Designing a minibinder against a transketolase-like domain

Our target is a transketolase-like pyrimidine-binding domain-containing protein from Actinomycetes.

Target sequence: MLDHVWEHRSVLSGRDAYASALLALGRADPLLACLSAGTDLEAEFAAELPRQYVDLGLAEQNLIGVAAGMTVAARPVFASGLSPFAVGRAFEQIRTGVAGADLPVKIVGAYAGFSAGSEGPAHHALEDLGALRMLPHMTVVAPADAWEAAQATVALARTPGPAYLRLGGPATPSPYAERTPFVLGRARVLRAPGRVLFVATGPHPNLVAAEAAHELAARGVSAGHVNVHTVKPLDRDTLLAASARAEVVVTIEDHRAVGGLGSAVCEVLAEAGGPRVRRIGVPDVHVDLVGSERYLLGRAGITVRNAVAQALDVVG

Starting binder, 67 residues: MTKDEIIYSFQKETLKSLKALYEEIDAYPAGAGAEEKEEALRKARRAIEIVEGIIRILEKRLREAAS

The site spans the target's strand residues V54 and D55, the loop L56 to A59, a helical stretch from Q61 to V72, and a second patch from Q93 to L103. The binder faces it with two helices. Every structure and binding effect here is computed, not measured. We compare each mutant with the parent, meaning the best design so far.

We begin with L18F, in the binder's first helix, where leucine rests against the target's N62. Taken alone, this mutant is predicted to bind far less tightly than the parent. The ring reaches the target's A59, N62 and V66, but binder I50 loses target M70. The extra bulk may disturb how the helices sit.

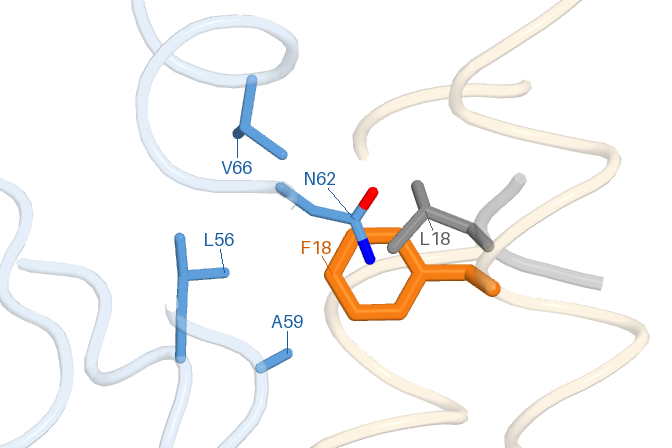
L18F beside target A59, N62 and V66, with the old side chain gray, the new one orange and target residues blue. Each close-up shows one of several predicted models, with close polar atoms joined by dashes; a bond that most other predictions lack is treated as absent in the text.

T2S changes a loop residue at the binder's N-terminus that has no steady contact with the target. Predicted engagement is comparable to the parent's. Serine makes no contact either, so the missing methyl probably matters little. We keep threonine.

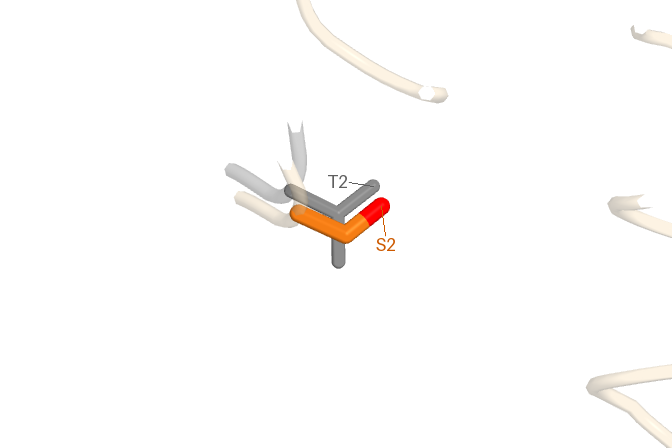
T2S, with no target residue near enough to draw.

L21P replaces a first-helix leucine that only grazes the target's N62. With proline, the binder is expected to bind about as tightly. The faint contact disappears, and although proline often strains helices, no penalty shows here. Leucine stays.

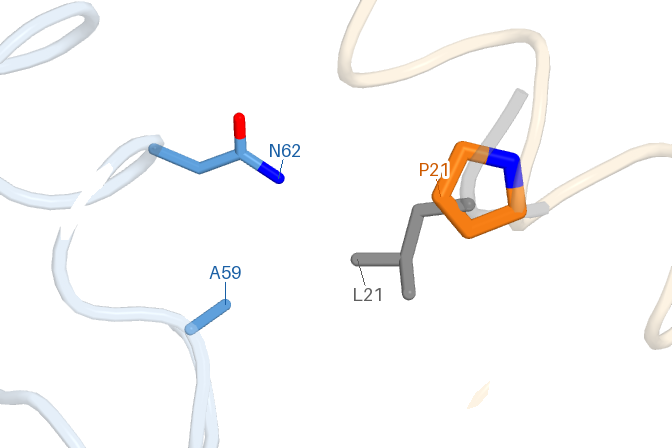
L21P near target A59 and N62.

F10T removes a first-helix ring lying against the target's G65, A68, Q93 and G97. In the model, this mutant may well bind as tightly as the parent. Threonine merely brushes G97, which suggests the ring contributes less than its contacts imply. The parent stands.

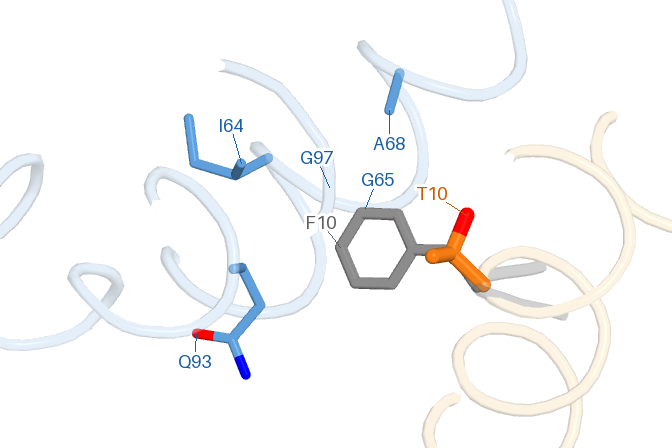
F10T facing target G65, A68, Q93 and G97.

One turn along, T14A shortens a threonine that sits on the target's G65. The predicted effect is reduced engagement. Alanine has no steady contact, probably because it is too short to reach the backbone that glycine leaves exposed. We retain threonine.

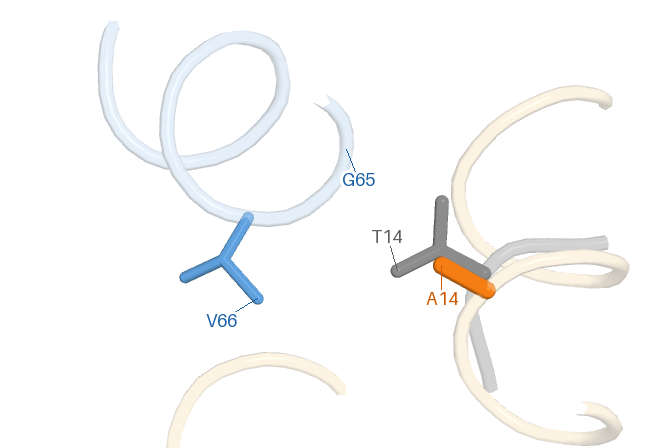
T14A opposite target G65 and V66.

K3L replaces a first-helix lysine that hydrogen-bonds to the backbone of target A101 and leans on L103. With leucine, binding is expected to be about as tight. It touches both residues only lightly, so the hydrogen bond seems dispensable. Lysine remains.

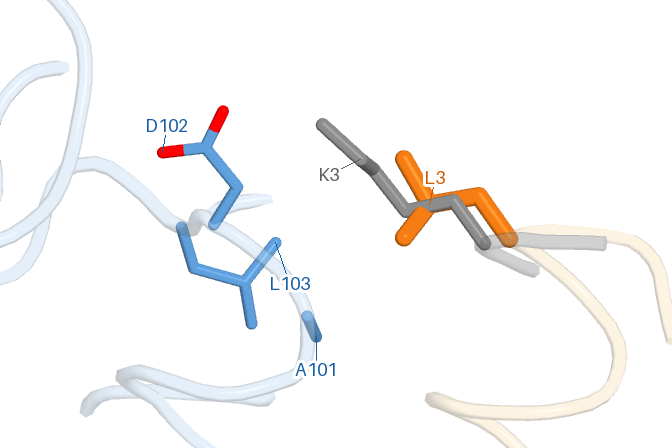
K3L near target A101, D102 and L103.

In the second helix, A44L enlarges an alanine with no steady target contact. On its own, it is predicted to tighten binding. Leucine just grazes the target's A59. Elsewhere, binder I6, F10 and T14 pick up target A101, I64 and V66, respectively, while binder I50 loses M70. The benefit may come from a subtle resettling of the binder. This mutant becomes the parent.

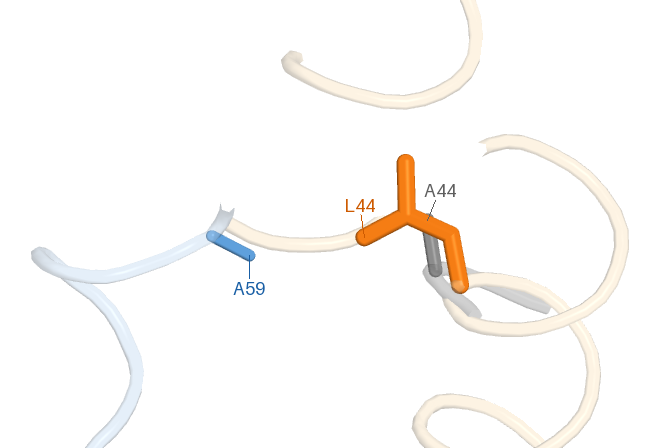
A44L beside target A59.

R46Y replaces a second-helix arginine that also lacks a steady contact. Computed engagement falls below the parent's. Tyrosine settles against the target's V54, and binder I50 regains target M70, but the first-helix contacts gained with A44L vanish. The ring may draw the binder out of that arrangement, and we leave it behind.

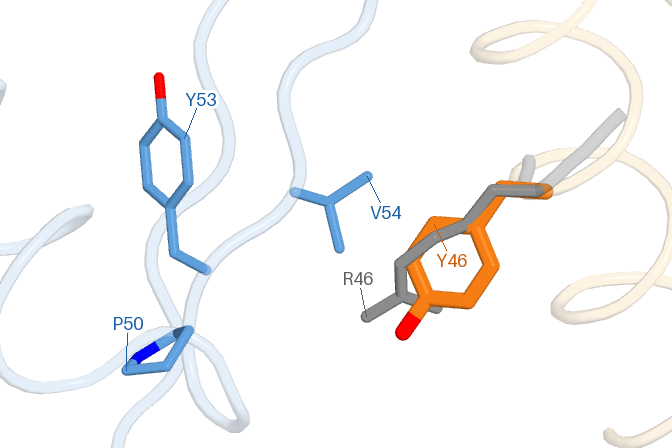
R46Y near target P50, Y53 and V54.

I50K puts a charge where a second-helix isoleucine meets the target's V54. With lysine, the binder is expected to bind less tightly. It scarcely touches target V54 and M70, though binder I54 now meets M70 and binder R61 hydrogen-bonds to the backbone of target V72. A charged side chain probably suits this greasy patch poorly, and isoleucine stays.

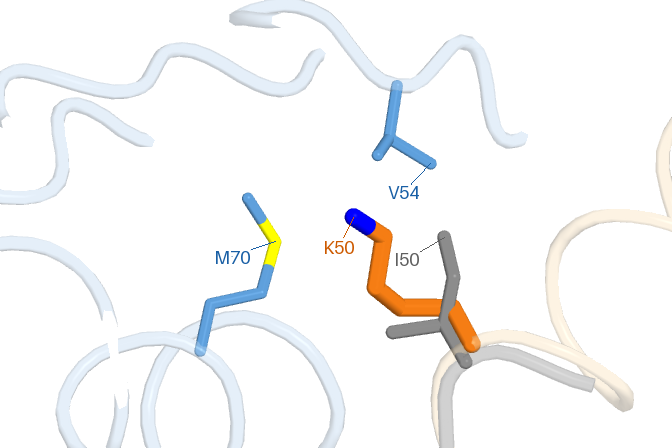
I50K facing target V54 and M70.

A40E lengthens a second-helix alanine that has no steady contact with the target. By prediction, this mutant may well bind more tightly than the parent. Glutamate lies against the target's L58 and hydrogen-bonds to its backbone, while binder F10 loses target I64. A carboxylate is a good partner for a loop's exposed amide, which plausibly explains the gain. The parent is now A40E/A44L.

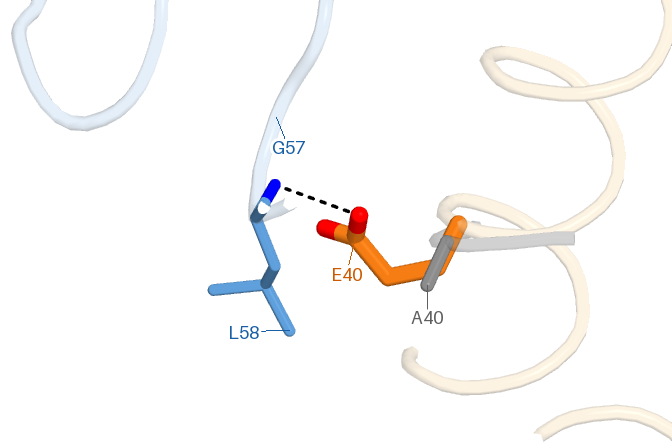
A40E beside target G57 and L58.

F10M returns to the binder ring that covers the target's G65, A68, Q93 and G97. Predicted engagement improves over the parent's. Methionine keeps A68, Q93 and G97 and gives up G65. Since threonine made little difference in an earlier parent, fit may count for more than size, with a flexible chain adapting better than a rigid ring. We carry F10M forward.

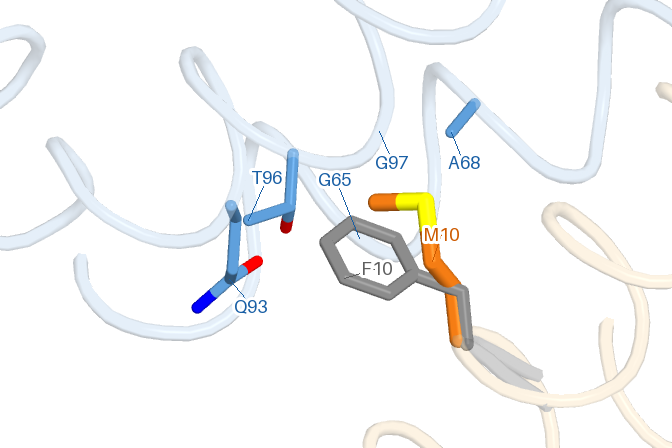
F10M among target G65, A68, Q93, T96 and G97.

Q11S shortens a first-helix glutamine that hydrogen-bonds to the backbone of target G65 and rests on G69. With serine, the binder is expected to bind about as tightly. Serine only skims G69, while binder V51 gains target V66. Either the hydrogen bond is worth little or the new contact compensates. We keep glutamine.

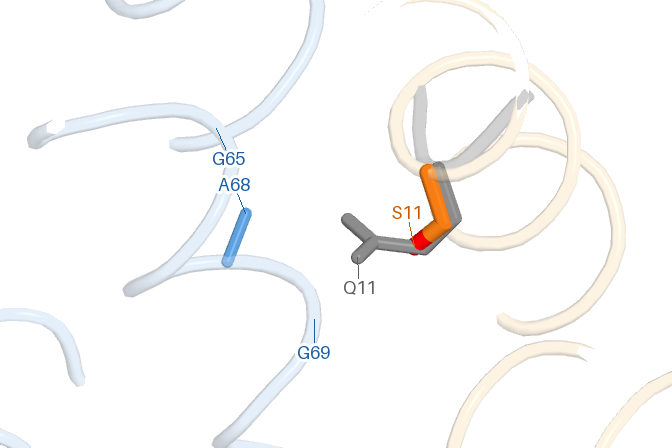
Q11S opposite target G65, A68 and G69.

Q11H puts a ring in place of that same glutamine, against target G65 and G69. Taken alone, it is predicted to bind less tightly than the parent. Histidine preserves both contacts, hydrogen bond included, and adds target V66, which binder V51 also reaches. However, binder K3 loses target L103. With serine tolerated, the likelier problem is a stiff ring crowding the target helix. Glutamine stays.

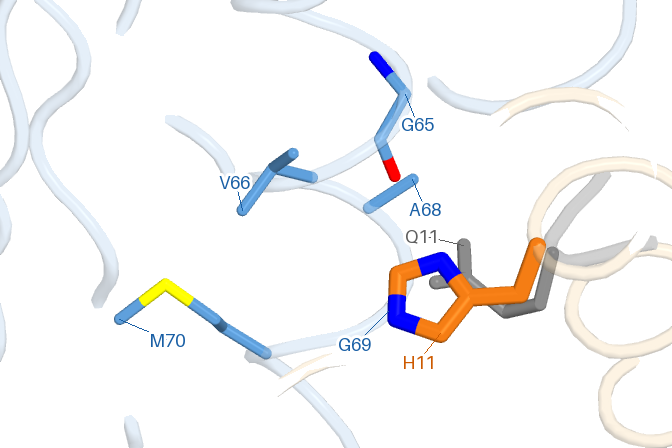
Q11H against target G65, V66 and G69.

Now we try L18F in the F10M/A40E/A44L parent, where leucine still rests on the target's N62. Modelled engagement is reduced. The ring touches target N62 and V66, but binder T14 comes off target G65. In both backgrounds, then, phenylalanine seems to win local contact at a cost elsewhere, and we keep leucine.

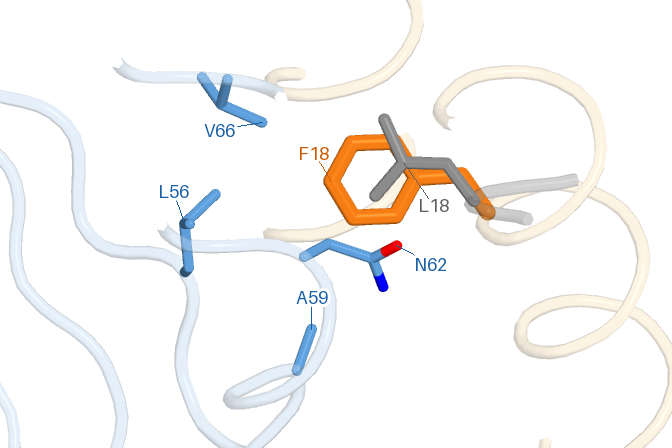
L18F in the F10M/A40E/A44L parent, near target A59, N62 and V66.

The best design overall is F10M/A40E/A44L, predicted to bind far better than the start, with a confidently modelled interface.

Final sequence: MTKDEIIYSMQKETLKSLKALYEEIDAYPAGAGAEEKEEELRKLRRAIEIVEGIIRILEKRLREAAS

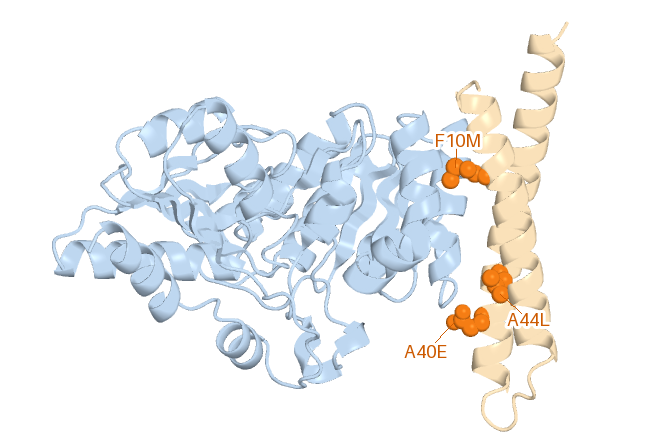
The final complex, with the target pale blue, the binder pale orange and the changed side chains as orange spheres.

So what does this target want? The predictions favor modestly sized side chains along its glycine-bearing helix: binder T14 on target G65, L18 on N62, and flexible M10 reaching A68, Q93 and G97. On the binder's second helix, they favor glutamate at 40 for the backbone of target L58, leucine at 44 near A59, and hydrophobic I50 on V54.

The model also has binder I7, I54, I57 and L58 clustered around target V72, binder S17 hydrogen-bonded to N62, and binder K43 in a salt bridge with D55, though none of these was varied. Binder positions 2, 3 and 21 tolerate the replacements tried, and 11 accepts serine.

The predictions argue against rings at binder positions 11, 18 and 46, alanine at 14 and lysine at 50. Each of those rings adds contact yet weakens predicted binding, so judge a replacement by what happens across the whole interface.